The starting design is a 73-residue minibinder that lays its first and third helices against a largely helical surface of its target, a DUF3310 domain-containing protein from Delepquintavirus.

Target sequence: MSLDSSTTGQVIDPDGVDHPKHYNVHPSGVETIEVIRHLPYDLGAAFKYVVRWREKDGKKDLHKALWYLEDLKKHKFLVYPSHYAGRVFLLVTSHQNTAADADEADFYRAVLGYMHGGKRNVEQMIEAVKKLIDKA

Starting binder sequence: LRERANAIYKFMVELLEEVARIMRAKGSTAFTDATVRRIAEKYREALKRARSNEEIPAILYAFELEVFDLQLQ

Predicted starting complex, target first:
């Protein structure tokens, strides 16, 4: 399974210092790490597992995502809105197959709401992942 | 207020155009020129009506959500 993002768009980070080096390859276009670095650890992990579940470990990844979301729910994080985070989110979701499933789309929509300060969005993420698990 | 609103509008347009380019390359028919223009005008007007810097984050969220939902079509 080959990704067409094998463009010559290798990026040499001139600063290197402020941004850890990424792969020079864009597997599905834009690196999910760019979104994850703006999220609390638990949410970043869940986001990673939901992004890749169809192409990697399937239902097992969804259960991992759920574990991290339940952990996130217990710790009541404070979220600071970031305009940069919204940009990278939309670039990542542009490259993902987010239209494949309505519950997957609901998960991503709830992540966006969380990034804008919505505390109840964690519950929406959990609901979406549970629905994905039930039909996977 | 005005200066920040103008900067946010420029950010929105640049982001919308970049997303449209990516989605079109993937075969999306949802990001037509007409739709891109309509969304840009919608949020230009919303930013013009904003009465304070405190209203801008909600406008930006609405924009991002609309673009995300358009990706699903």
């Amino acid at each position: 399974m080959s990704l067409d993002s094998s463009t010559t768009g290798q990026v040499i980070d001139p600063d290197g210092v402020d941004h850890p080096k990424h792969y020079n390859v864009h597997p599905s276009g834009v690196e999910t790490i760019e979104v994850i670095r703006h999220l609390p650890y638990d949410l970043g992990a869940a986001f990673k597992y939901v992004v890749r579940w169809r192409e990697k470990d399937g239902k097992k990844d969804l259960h991992k995502a759920l574990w991290y979301l339940e952990d996130l729910k217990k710790h009541k994080f404070l979220v600071y809105p970031s305009h940069y985070a919204g940009r990278v989110f939309l670039l990542v979701t542009s490259h993902q197959n987010t239209a494949a499933d309505a519950d997957e789309a609901d998960f991503y929509r709830a992540v966006l709401g969380y990034m804008h300060g919505g505390k109840r969005n964690v519950e929406q993420m959990i609901e979406a992942v549970k629905k994905l698990i039930d039909k996977a | 207020l005005r200066e920040r609103a103008n900067a946010i509008y420029k950010f929105m347009v640049e982001l919308l155009e970049e997303v449209a380019r990516i989605m079109r390359a993937k075969g999306s028919t949802a990001f037509t020129d007409a739709t891109v223009r309509r969304i840009a005008e919608k949020y230009r007007e919303a930013l013009k009506r904003a009465r304070s810097n405190e209203e801008i984050p909600a406008i930006l969220y609405a924009f991002e959500l609309e673009v995300f939902d358009l990706q699903l079509q």

The binder's first helix runs along the target from His83 to Gln96, while its third helix covers target Leu90 and Thr93 and the stretch from Ala105 to His116. All structures and binding effects described here are computed, and experiments would be needed to confirm them. Each candidate is compared with the baseline, the best design up to that point.

P57A, in the third helix, leaves the binder's predicted hold on the target about as it was. Proline and alanine both only graze target His116, so little is at stake locally. Binder Ile8 gains a contact with target His83, but the change is not kept.

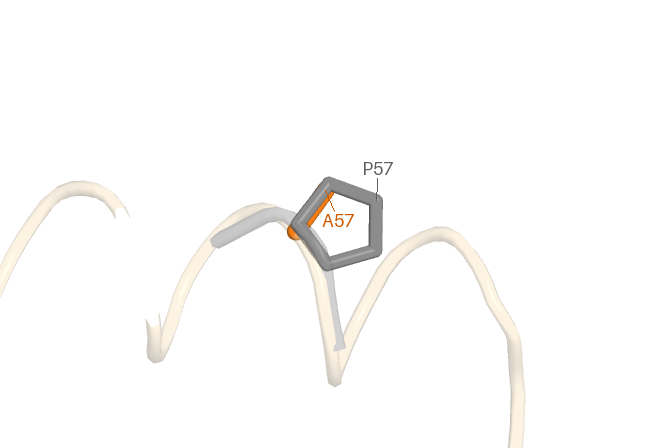
P57A, with the old side chain gray and the new one orange; target residues, blue in other close-ups, are too distant to be drawn. Dashes in these pictures mark polar contacts in a single prediction; the text goes by what most predictions agree on, which may be fewer bonds.

The next change modeled is F68E, and it appears to impair binding severely. Binder Phe68, in the third helix, lies among target Phe89, Thr93, Ala105, Tyr108 and Arg109, whereas the glutamate variant cannot be placed reliably on the target. Losing the ring and putting a charge into this largely nonpolar pocket is the probable cause. Phenylalanine stays.

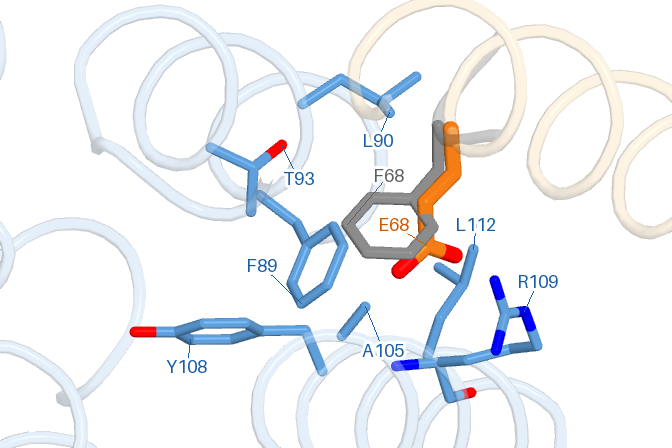
F68E laid onto the earlier pose, with target Phe89, Thr93, Ala105, Tyr108 and Arg109.

The E64T variant is predicted to bind about as well as the baseline. In the third helix, Glu64 rests against target Gly86, Leu90 and Leu112 and hydrogen-bonds to His116. Threonine keeps only the leucine contacts, which suggests that the hydrogen bond is dispensable, although small shifts elsewhere may compensate. The baseline stands.

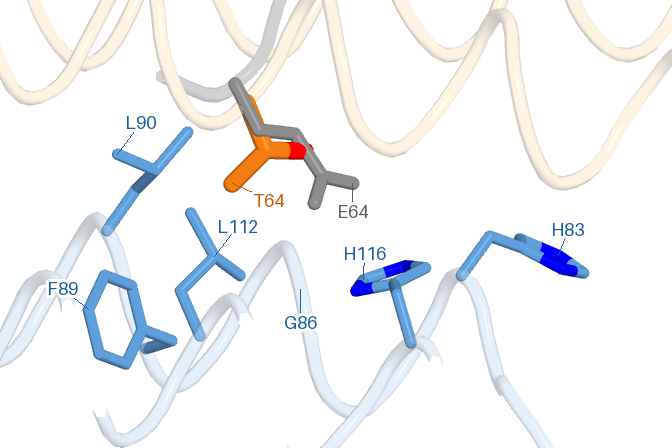
E64T, with target Gly86, Leu90, Leu112 and His116.

When E18W is assessed, the computed binding is weaker than the baseline's. Glu18, in the first helix, forms a salt bridge with target Arg87 and touches Leu91. Tryptophan still reaches the leucine but cannot pair with the arginine's charge, which may explain the loss. The change is dropped.

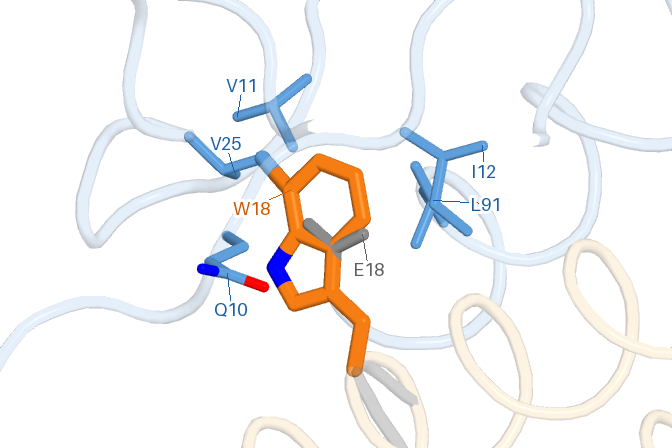
E18W, with the old binder laid onto the new pose, and target Gln10, Val11, Ile12, Val25 and Leu91.

After D69Y, the binder is expected to bind more loosely. Asp69, in the third helix, makes a salt bridge to target Arg109, whereas tyrosine merely leans on it. Binder Leu65 and Phe68 also lose touch with target Leu112 and Phe89, respectively. A ring seems a poor substitute for the charge, and it is not kept.

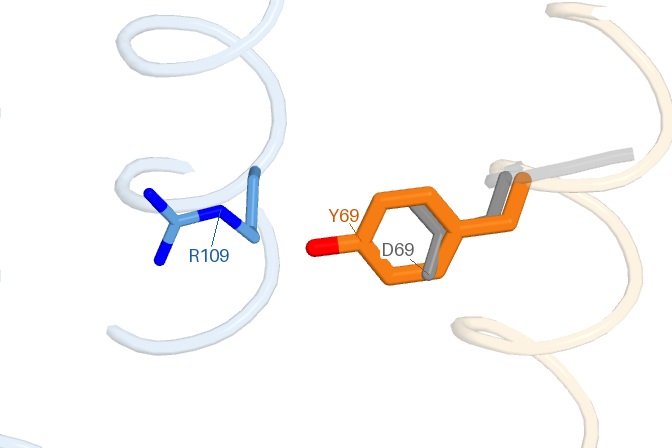
D69Y, with target Arg109.

I8N leaves the modeled grip on the target essentially unchanged. Either side chain at this first-helix position only brushes target His83, so its polarity probably matters little. Binder Phe68 loses contact with target Phe89 at no evident cost, and the baseline stands.

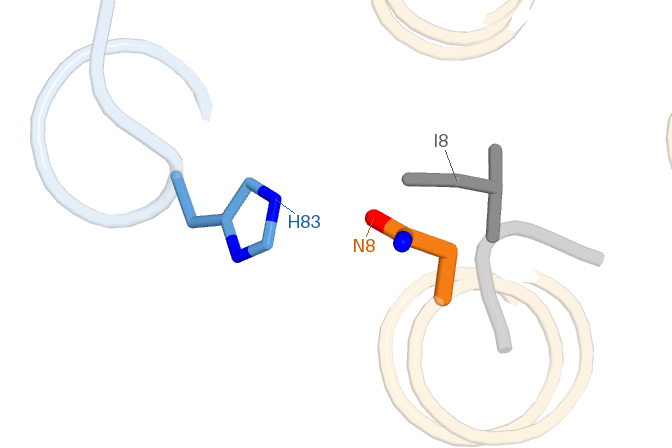
I8N, with target His83.

Modeling F68Y shows no appreciable effect on binding. Tyrosine retains the contacts with target Phe89, Thr93, Tyr108 and Arg109, though not Ala105, and binder Lys26 loses its hydrogen bond to the backbone of target Gln96. Set beside F68E, this suggests that the pocket accepts a hydroxyl as long as the ring remains. Phenylalanine is retained.

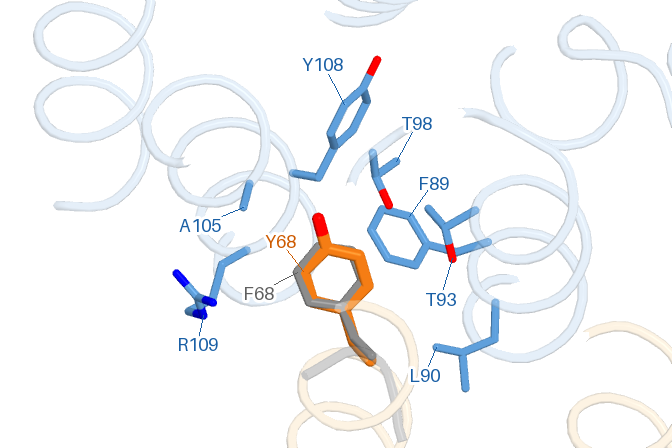
F68Y, with target Phe89, Thr93, Ala105, Tyr108 and Arg109.

The E18F variant is predicted to bind the target worse. Like tryptophan, phenylalanine keeps the contact with target Leu91 and gives up the salt bridge to Arg87. A new contact between binder Ile8 and target His83 does not make up the difference. Either the lost charge or the added bulk could be responsible, and glutamate stays.

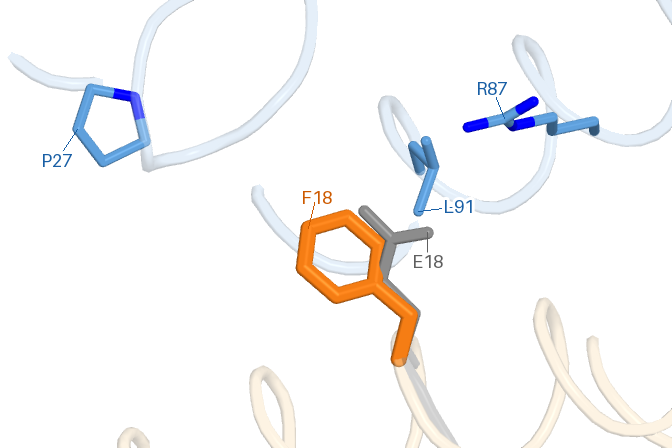
E18F, with target Pro27, Arg87 and Leu91.

Assessed against the baseline, D69E is computed to bind more strongly. The salt bridge to target Arg109 persists, while binder Phe68 loses its contact with target Phe89. The contacts alone do not explain the gain, though glutamate's extra methylene may let the charges meet with less strain. This candidate becomes the baseline.

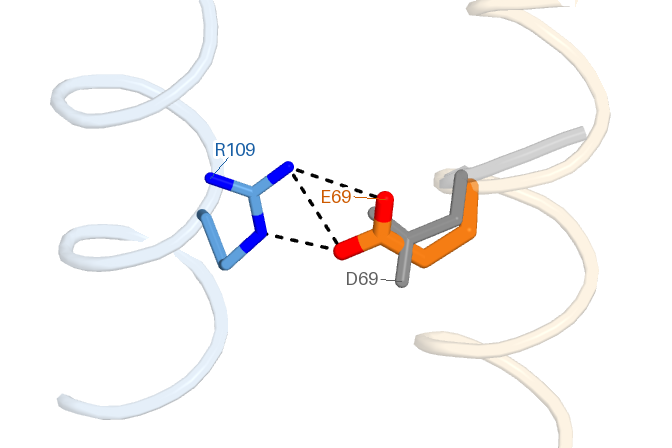
D69E, with target Arg109.

After E64P, binding is expected to loosen. Proline keeps glutamate's contacts with target Leu90 and Leu112 but loses the hydrogen bond to His116, and contacts shift around binder Leu65 and Phe68. Threonine loses the same bond without penalty, so the likelier cause is proline's distortion of the helix backbone. The change is discarded.

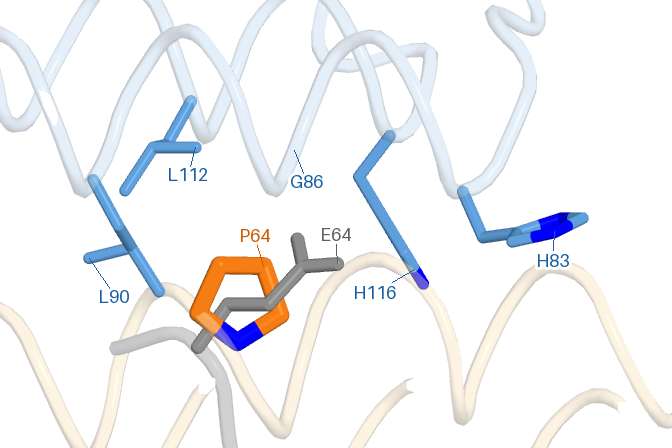
E64P, with target Gly86, Leu90, Leu112 and His116.

F11Y leaves the predicted hold much as it was. Phe11, in the first helix, lies against target His83 and Arg87. Tyrosine loses the histidine contact, stays against the arginine and adds a hydrogen bond to its backbone. The exchange appears to be even and is not carried forward.

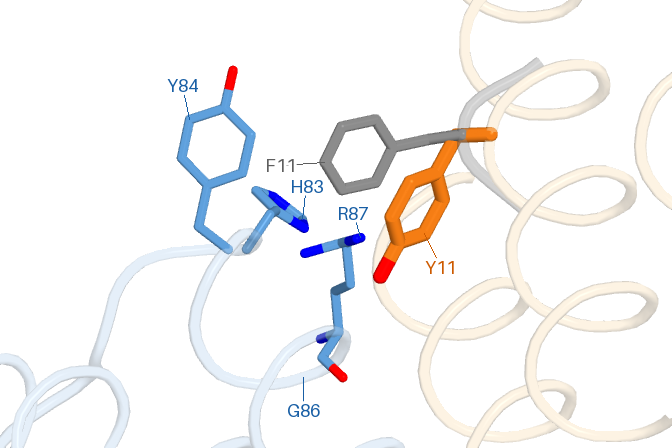
F11Y, with target His83, Tyr84, Gly86 and Arg87.

In the model, P57G appears to leave binding unaffected. Glycine, like proline and alanine, scarcely reaches target His116, consistent with a position at the margin of the interface. The baseline keeps its proline.

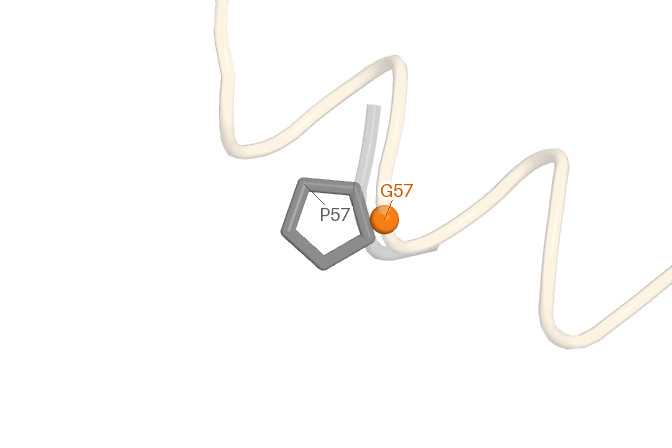
P57G, with no target residue near enough to be drawn.

The E69H variant is predicted to bind less well. Histidine replaces the salt bridge to target Arg109 with a hydrogen bond. Being mostly uncharged at neutral pH, it probably attracts the arginine less than a carboxylate does, and it is not adopted.

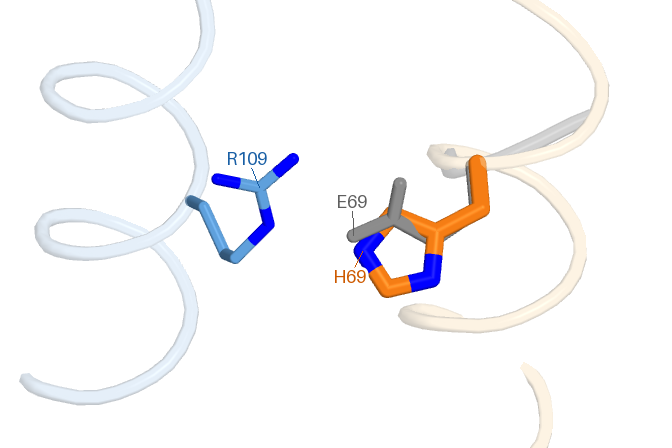
E69H, with target Arg109.

For E69I, the computed binding is weaker than the baseline's. The salt bridge gives way to a glancing contact with target Arg109, and binder Leu65 also loses touch with that arginine. Aromatic, polar and aliphatic replacements all fall short here, which points to the negative charge as the useful feature. Glutamate remains.

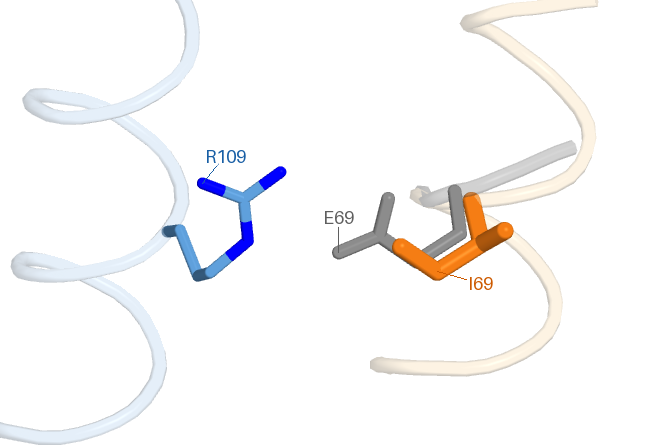
E69I, with target Arg109.

After F11I, the binder is expected to bind as before. Isoleucine loses the ring's contact with target His83 and only skims Arg87, while binder Val19 now meets target Leu90. The salt bridge from binder Glu18 to target Arg87 also disappears, so its loss may not fully explain the results for E18W and E18F. The baseline is unchanged.

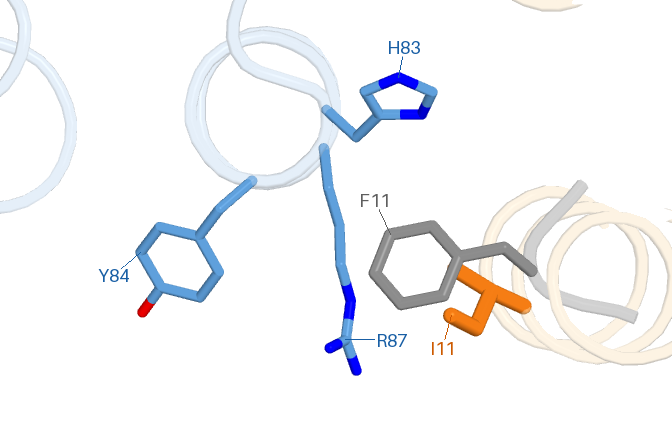
F11I, with target His83, Tyr84 and Arg87.

Y61N leaves the predicted hold far looser. Tyr61, in the third helix, spreads over target Leu112, Gly113 and His116, whereas asparagine reaches only the histidine. A glycine leaves a shallow hollow on a helix surface, and a broad ring probably covers it as a short polar amide cannot. Tyrosine stays.

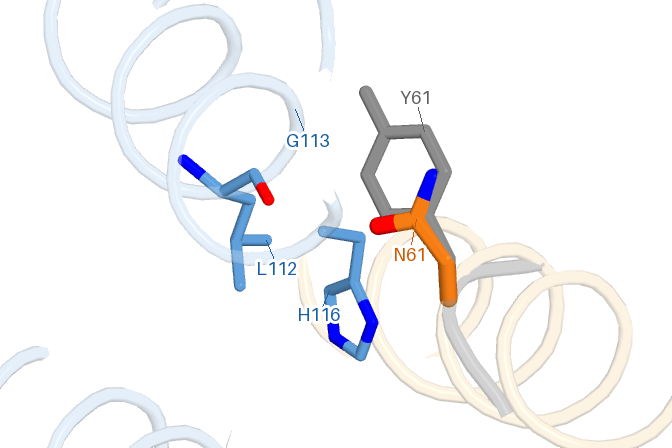
Y61N, with the old binder laid onto the new pose, and target Leu112, Gly113 and His116.

When L15G is modeled, it appears to enhance binding. Leu15, in the first helix, sits against target Arg87, Leu90 and Leu91, while glycine barely reaches the arginine. Target Arg87, however, exchanges its salt bridge with binder Glu18 for one with binder Glu14 and gains a hydrogen bond to the backbone of binder Phe11. Binder Val19 also settles against target Leu90. Removing the leucine may make room for this arrangement, outweighing glycine's usual cost in a helix. This candidate becomes the baseline.

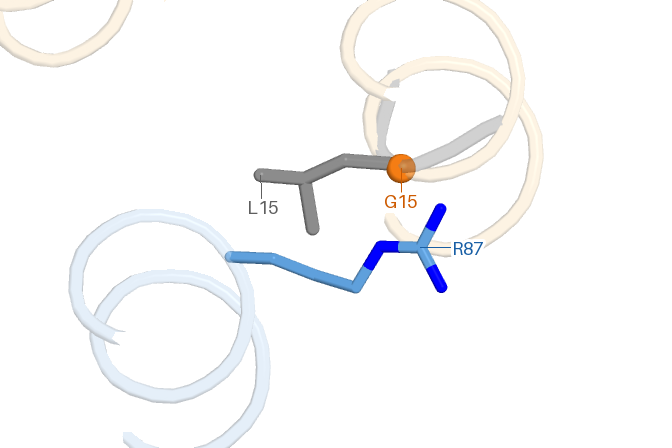
L15G, with the old binder laid onto the new pose, and target Arg87.

The F11H variant is predicted to bind about as well as this baseline. Binder Phe11 now touches target His83, Tyr84 and Arg87, in addition to its backbone hydrogen bond, whereas histidine makes only a hydrogen bond to the arginine. The phenyl ring's packing therefore seems inessential, but the change brings no gain and is not kept.

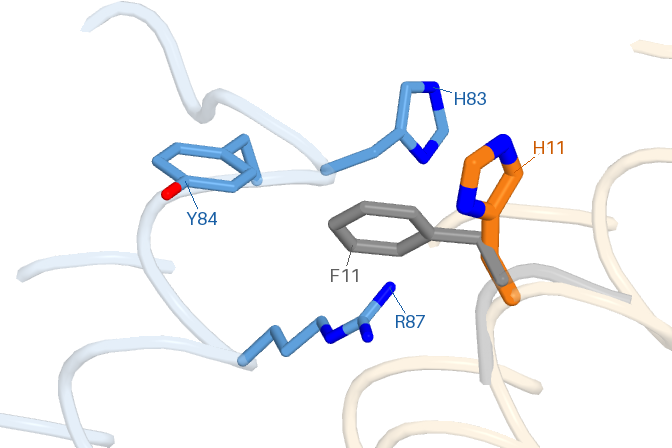
F11H, with target His83, Tyr84 and Arg87.

The best design overall combines D69E and L15G. It is predicted to bind far better than the starting design, and its interface is modeled with confidence.

Final binder sequence: LRERANAIYKFMVEGLEEVARIMRAKGSTAFTDATVRRIAEKYREALKRARSNEEIPAILYAFELEVFELQLQ

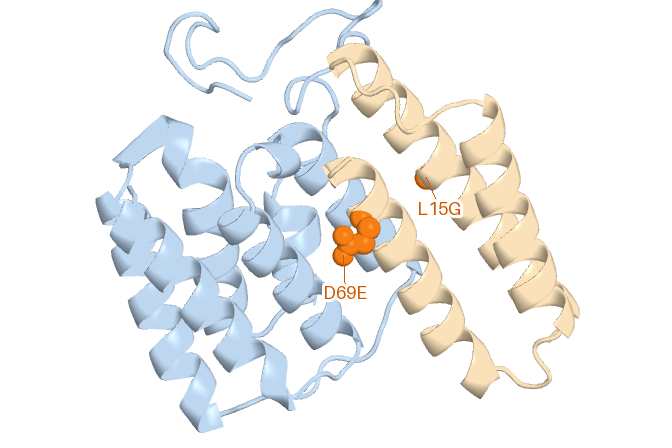
The whole final complex, with the target pale blue, the binder pale orange and the L15G and D69E changes as orange spheres.

Against this target, the predictions favor a binder anchored by aromatic side chains on its third helix: tyrosine at position 61, over target Leu112, Gly113 and His116, and phenylalanine or tyrosine at position 68, beside target Thr93, Tyr108 and Arg109. They also favor an acid at binder position 69 to pair with target Arg109, with glutamate ahead of aspartate. On the first helix, they prefer glycine to leucine at position 15, apparently because it lets binder Glu14 and the backbone of binder Phe11 engage target Arg87.

Binder positions 8, 11 and 57 tolerate the replacements tried, and position 64 accepts threonine as readily as glutamate. The predictions disfavor proline at 64, large aromatics at 18 and uncharged residues at 69, and they weigh most heavily against trading the ring at 61 or 68 for a smaller polar or charged side chain.